Researcher: The surface this antibody Fv covers is a stretch of loop and neighbouring helices on a bacterial GIY-YIG domain-containing protein.

The target is: MQNELRAKGFSGFITFQELIKDSTLIPSQKGVYIVLRDNMEKPHFVPKGTGGFFKQKDPNIAIAELEKKWVDNSSILYIGKAGGENNRATLKSRIEQYIKFGQGKPIGHKGGRYIWQLADAYSLIVCWKTLSEEEPREVEKQMIQEFKEEHEGKRPFANLKD

The starting design is: VH: EVQLVESGGGVVQPGGSLRLSCAVSGFTFGRDYYHWVRQAPGKGLDWVSLIIEIAGRTYYADSVKGRFTISRDSSKNSLYLQMNSLRTEDTALYYCAKTTYYVRGGKFQMNFIWGQGTMVTVSS VL: DIQMTQSPSSLSASVGDRVTITCRASQSVYKYLNWYQQKPGKAPKLLIYVASKLQSGVPSRFSGSGSGTDFTLTISSLQPEDFATYYCQQYYGDEETFGPGTKVDIK

Modeller: Structures and outcomes here are all computed, so any shift in binding is a prediction rather than a measurement. Numbering runs sequentially along each chain.

Researcher: What does the variant with heavy-chain Y33N and Y59V and light-chain Y92T do?

Modeller: Predicted affinity falls. Both heavy-chain tyrosines lie against target K48, with Y33 also hydrogen-bonding to its backbone, and their smaller replacements lose touch. Light-chain T92 largely gives up target P47 and I63. Together, the changes probably strip too much cover from the loop.

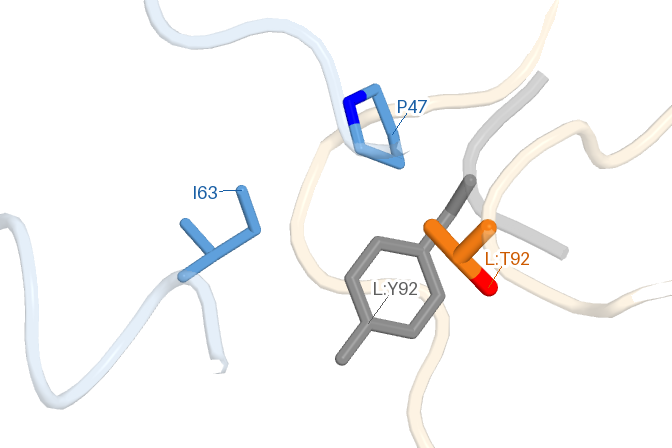
Light-chain Y92T near target P47 and I63, with the old side chain gray, the new one orange and target residues blue. Each close-up shows one of several predicted models, with close polar atoms joined by dashes; the discussion ignores those that don't recur across predictions.

Researcher: What about heavy-chain A55S and R57T, in CDR-H2?

Modeller: Predicted affinity rises, and this becomes the running best. Serine keeps alanine's contact with target T50. Threonine still meets target F53, though arginine's hydrogen bonds to the G49 and G51 backbone go. Heavy-chain K107 gains a salt bridge to target E41, which may help, but the contacts don't clearly explain the gain.

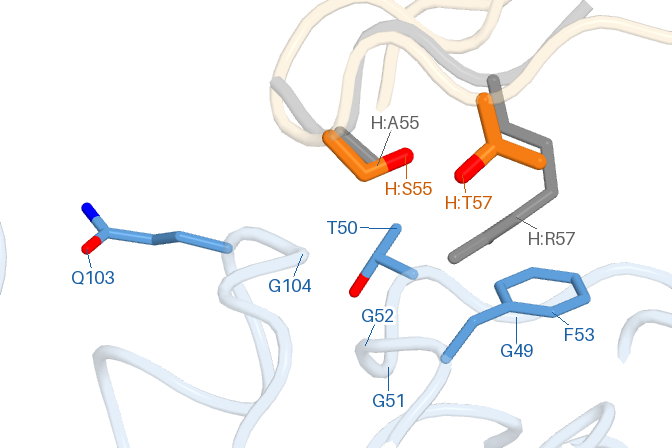
Heavy-chain R57T and A55S near target G49, T50, G51 and F53.

Researcher: Building on that, heavy-chain F108L with light-chain Y32F and Y91N?

Modeller: Predicted affinity falls sharply. Light-chain F32 keeps its ring contacts but lacks the hydroxyl that bonds to the target F45 backbone, and N91 mostly leaves target P47. Heavy-chain L108 retains target H44 and A119 and adds D120, so the light-chain losses look likelier culprits.

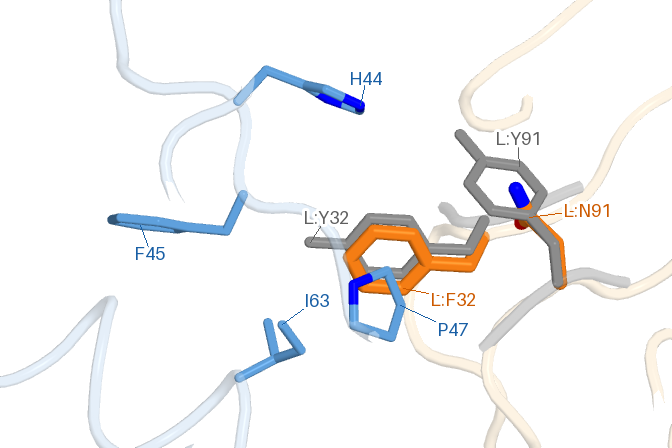
Light-chain Y32F and Y91N near target H44, F45, P47 and I63.

Researcher: And heavy-chain F29P and R31F with light-chain Y92F?

Modeller: Predicted affinity holds level, so the running best stays. Heavy-chain F31 trades arginine's hydrogen bonds for broad packing around target W116, A119 and Y122. Meanwhile P29 withdraws from target Q17, and light-chain F92 keeps I63 but loses P47. Gains and losses may cancel.

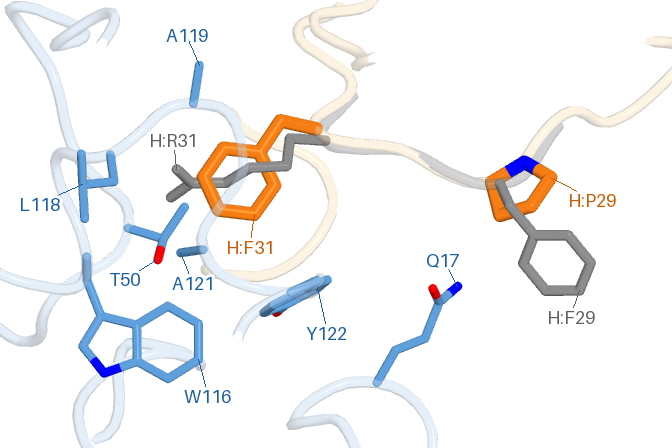
Heavy-chain R31F and F29P near target Q17, W116, A119 and Y122.

Researcher: How do heavy-chain R31I, I54V and F108L fare?

Modeller: Predicted affinity rises, and all three are carried forward. In CDR-H1, I31 replaces hydrogen bonds to target T50, W116 and L118 with nonpolar contact to A119 and Y122. V54 keeps target T50 and Q103, while L108 in CDR-H3 adds D120 to H44 and A119. Compact hydrophobic side chains seem to suit this patch, though no change is isolated. The salt bridge to target E41 disappears.

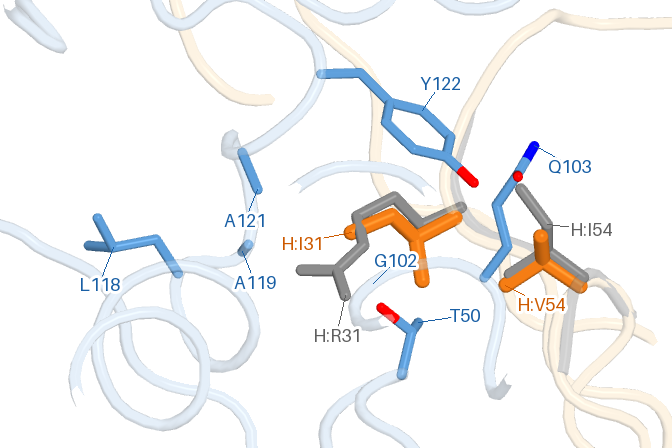
Heavy-chain R31I and I54V near target T50, Q103, A119 and Y122.

Researcher: From there, heavy-chain F29L, Y33L and L50I?

Modeller: There is a large fall in predicted affinity. L33 cannot make tyrosine's hydrogen bond to the target K48 backbone, I50 loses contact with that lysine, and L29 retreats from target Q17 and Y122. Being hydrophobic is apparently not enough without the shape to reach.

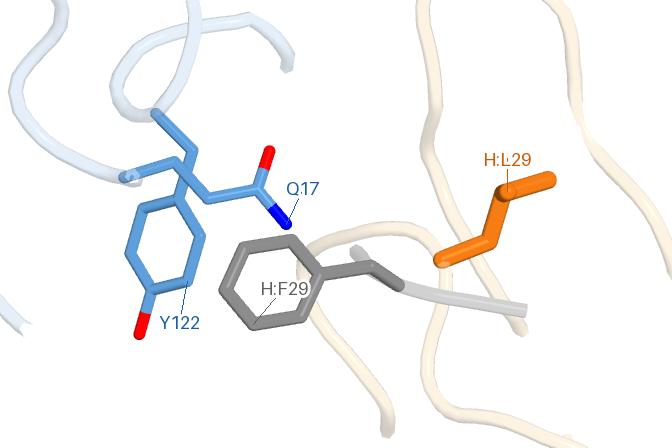
Heavy-chain F29L near target Q17 and Y122.

Researcher: What happens with light-chain Y92F and D94Y, in CDR-L3?

Modeller: Predicted affinity is about unchanged, and neither is kept. F92 again loses target P47. Where aspartate only grazes target K48, Y94 lies against it and hydrogen-bonds to D58 and N60, yet the pair brings no net benefit.

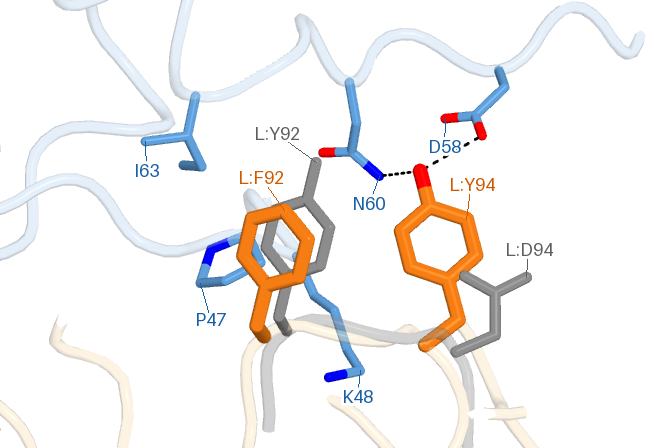
Light-chain D94Y and Y92F near target P47, K48, D58, N60 and I63.

Researcher: Heavy-chain Y101R with light-chain D94R?

Modeller: Predicted affinity falls. The tyrosine in CDR-H3 spans target H44, V46 and A119, whereas arginine keeps only V46, suggesting that a ring suits this largely nonpolar spot. Light-chain R94 stays peripheral, but brings positive charge near target K48.

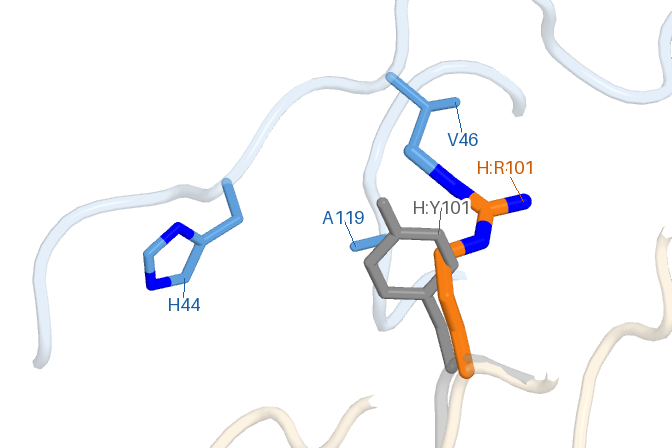
Heavy-chain Y101R near target H44, V46 and A119.

Researcher: Heavy-chain K107W with light-chain E96N?

Modeller: This pair lowers predicted affinity. Tryptophan makes fuller contact with target E41 than lysine does, but neutral N96 forfeits the salt bridge to target K48. That lost charge pairing is the likelier cause.

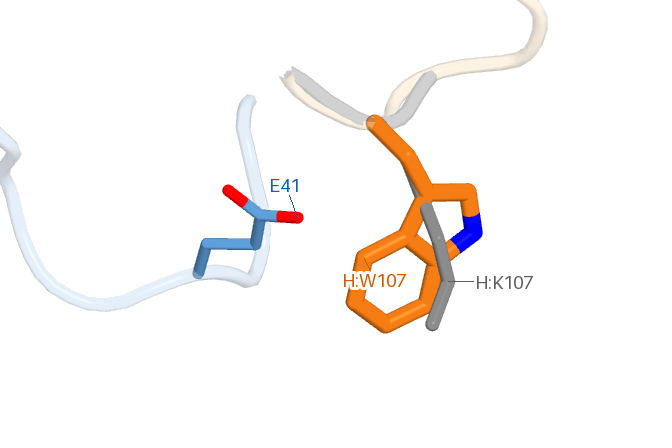
Heavy-chain K107W near target E41.

Researcher: What about heavy-chain V103S and L108G?

Modeller: Predicted affinity drops. Serine loses most of valine's contact with target D120 and S123. Glycine makes a backbone hydrogen bond to target E41 but has no side chain to cover H44, A119 and D120. CDR-H3 seems to need nonpolar bulk here.

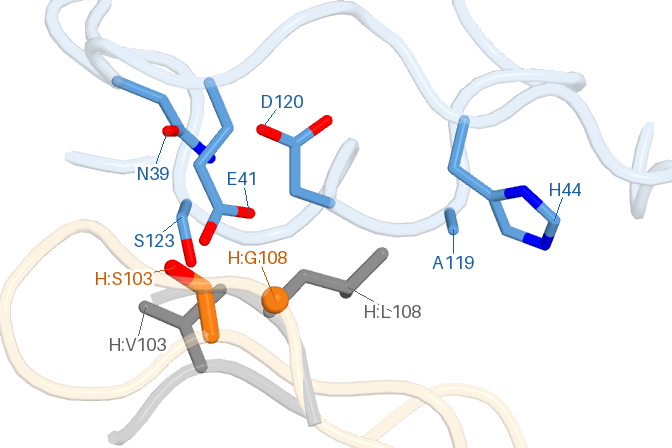
Heavy-chain L108G and V103S near target E41, H44, A119, D120 and S123.

Researcher: And heavy-chain Y59H with Y101R?

Modeller: Predicted affinity falls steeply. Histidine still meets target K48, while R101 keeps V46 and A119 but loses H44. Both variants with this arginine do worse, although the modest contact losses here don't explain so large a fall.

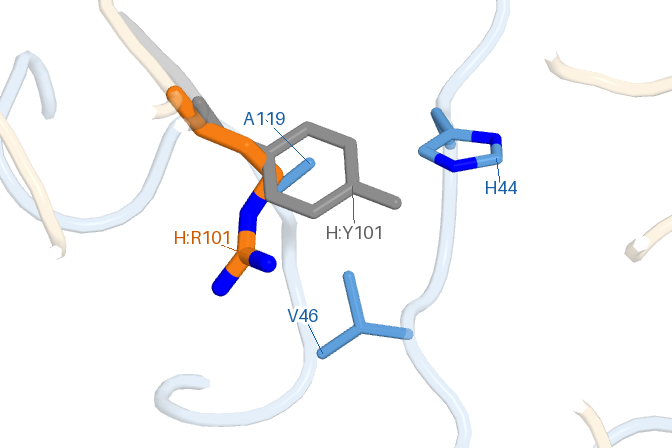
Heavy-chain Y101R beside target H44, V46 and A119.

Researcher: Heavy-chain I52R with light-chain Y91A and D94N?

Modeller: The fall in predicted affinity is large. Heavy-chain R52 gains a hydrogen bond to the target G49 backbone but abandons isoleucine's contact with K48, and its charge may be unwelcome there. Light-chain A91 makes a backbone hydrogen bond to K48, and N94 remains marginal. Heavy-chain Y101 also slips off target H44 and A119.

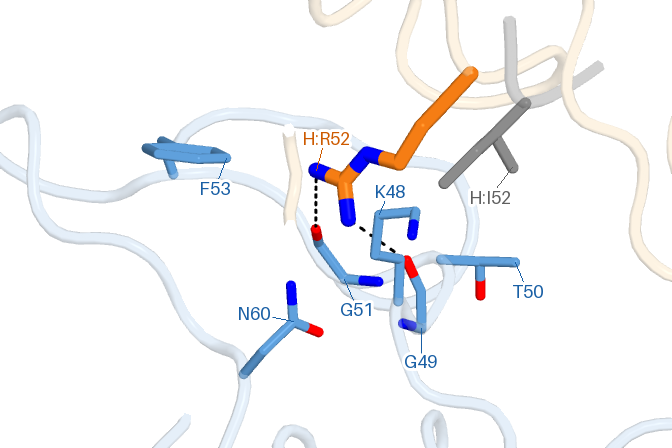
Heavy-chain I52R near target K48, G49 and T50.

Researcher: Heavy-chain F29P with light-chain Y32F?

Modeller: Predicted affinity goes down. Proline gives up most of the contact with target Q17 and Y122. Light-chain F32 loses target H44 and the hydrogen bond to F45. Since F29P also appears in a level variant, suspicion leans toward the missing hydroxyl.

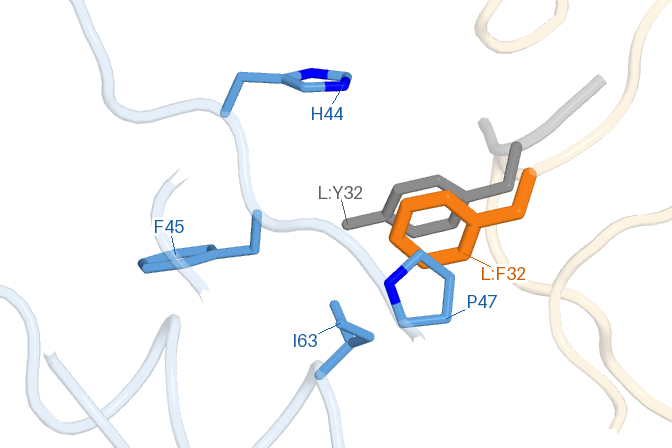
Light-chain Y32F near target H44, F45, P47 and I63.

Researcher: What do heavy-chain L50F and S55D do?

Modeller: They bring predicted affinity down sharply. Phenylalanine still touches target K48, aspartate moves against G104, and heavy-chain T57 loses target F53. Crowding by the ring or partial burial of a charge could be responsible, but the contacts don't settle it.

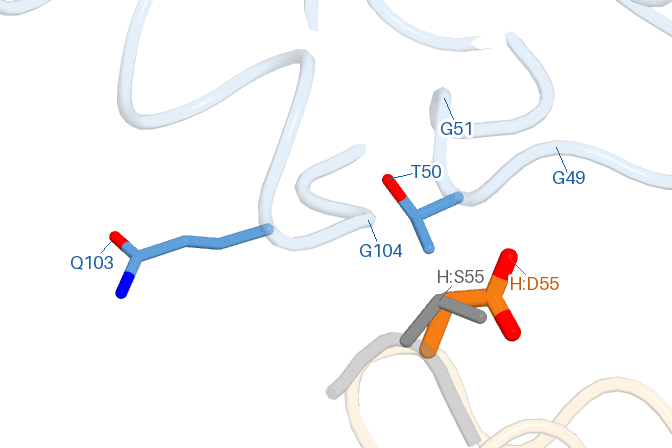
Heavy-chain S55D near target T50, Q103 and G104.

Researcher: Heavy-chain V54N, S55T and L108W?

Modeller: Predicted affinity falls. Asparagine exchanges contact with target Q103 for a hydrogen bond to Y122, and threonine settles against T50 and G104. Tryptophan keeps target H44 and A119 but loses D120. Added polarity at 54 or bulk at 108 may outweigh the new contacts.

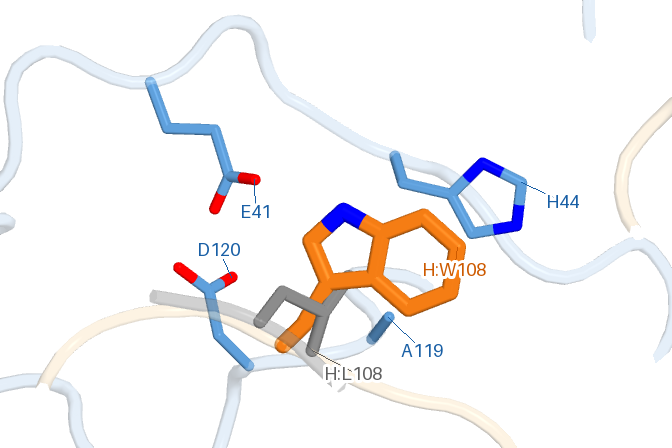
Heavy-chain L108W near target H44, A119 and D120.

Researcher: Heavy-chain F29G and G30S with light-chain Y32H?

Modeller: Predicted affinity stays much the same, so the running best stands. Glycine sheds the ring's contacts with target Q17 and Y122, and S30 remains at the margin. Light-chain H32 packs less against target F45 but preserves the hydrogen bond to its backbone, hinting that a donor matters here.

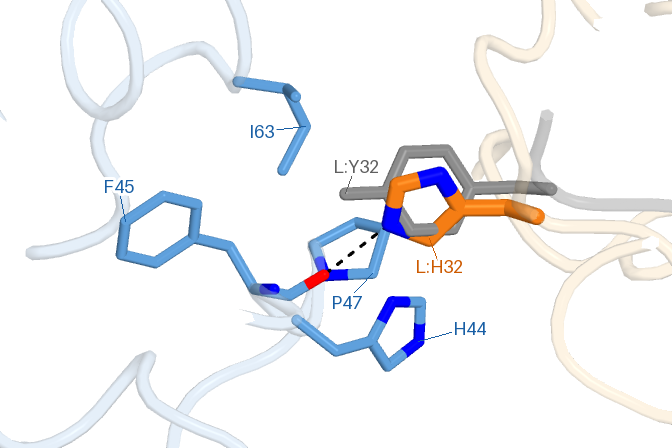
Light-chain Y32H near target H44, F45, P47 and I63.

Researcher: Heavy-chain L50T and G106A with light-chain Y32W?

Modeller: Predicted affinity falls a long way. Heavy-chain T50 loses target K48, while A106 gains a backbone hydrogen bond to target N39. Light-chain W32 covers the same residues as tyrosine but misses the bond to target F45, perhaps because its donor points elsewhere.

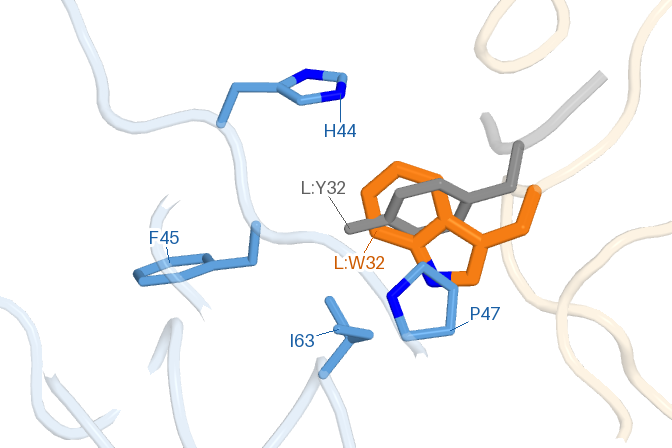
Light-chain Y32W near target H44, F45, P47 and I63.

Researcher: Which design is best overall?

Modeller: The one carrying heavy-chain R31I, I54V, A55S, R57T and F108L. Its predicted affinity is far above the start's, and its modelled interface is confident.

Its sequence is: VH: EVQLVESGGGVVQPGGSLRLSCAVSGFTFGIDYYHWVRQAPGKGLDWVSLIIEVSGTTYYADSVKGRFTISRDSSKNSLYLQMNSLRTEDTALYYCAKTTYYVRGGKLQMNFIWGQGTMVTVSS VL: DIQMTQSPSSLSASVGDRVTITCRASQSVYKYLNWYQQKPGKAPKLLIYVASKLQSGVPSRFSGSGSGTDFTLTISSLQPEDFATYYCQQYYGDEETFGPGTKVDIK

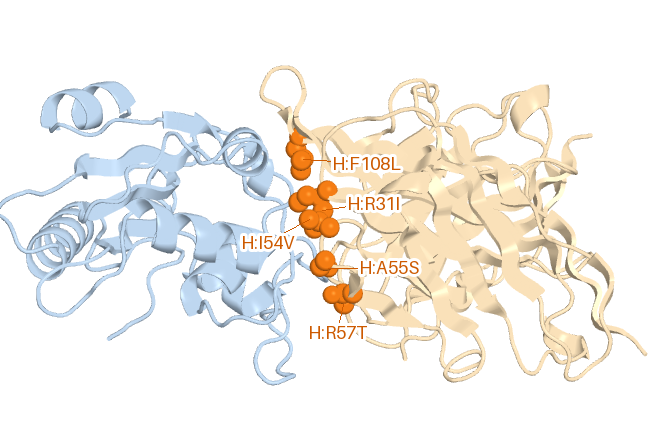
The final complex, with the target pale blue, the binder pale orange and side chains that differ from the start as orange spheres.

Researcher: What does this target want from a binder?

Modeller: The predictions favor enclosing target K48 with heavy-chain Y33, L50, I52 and Y59, and pairing its charge with light-chain E96. They favor a ring at light-chain 32 that can hydrogen-bond to the target F45 backbone, tyrosine or histidine, and an aromatic at light-chain 92 against target I63.

Across target H44, V46 and A119 to S123, they favor heavy-chain Y101 with compact hydrophobic residues at 31, 103 and 108. Near target T50 and F53, modest uncharged side chains at heavy-chain 54, 55 and 57 do well. Heavy-chain 29 and light-chain 94 look more tolerant.

Because changes come in groups, each position's role is an inference. Still, the predictions argue against arginine at heavy-chain 52 or 101, replacing heavy-chain L50, shrinking light-chain Y91, and giving up the contacts around target K48 or the hydrogen bond to F45.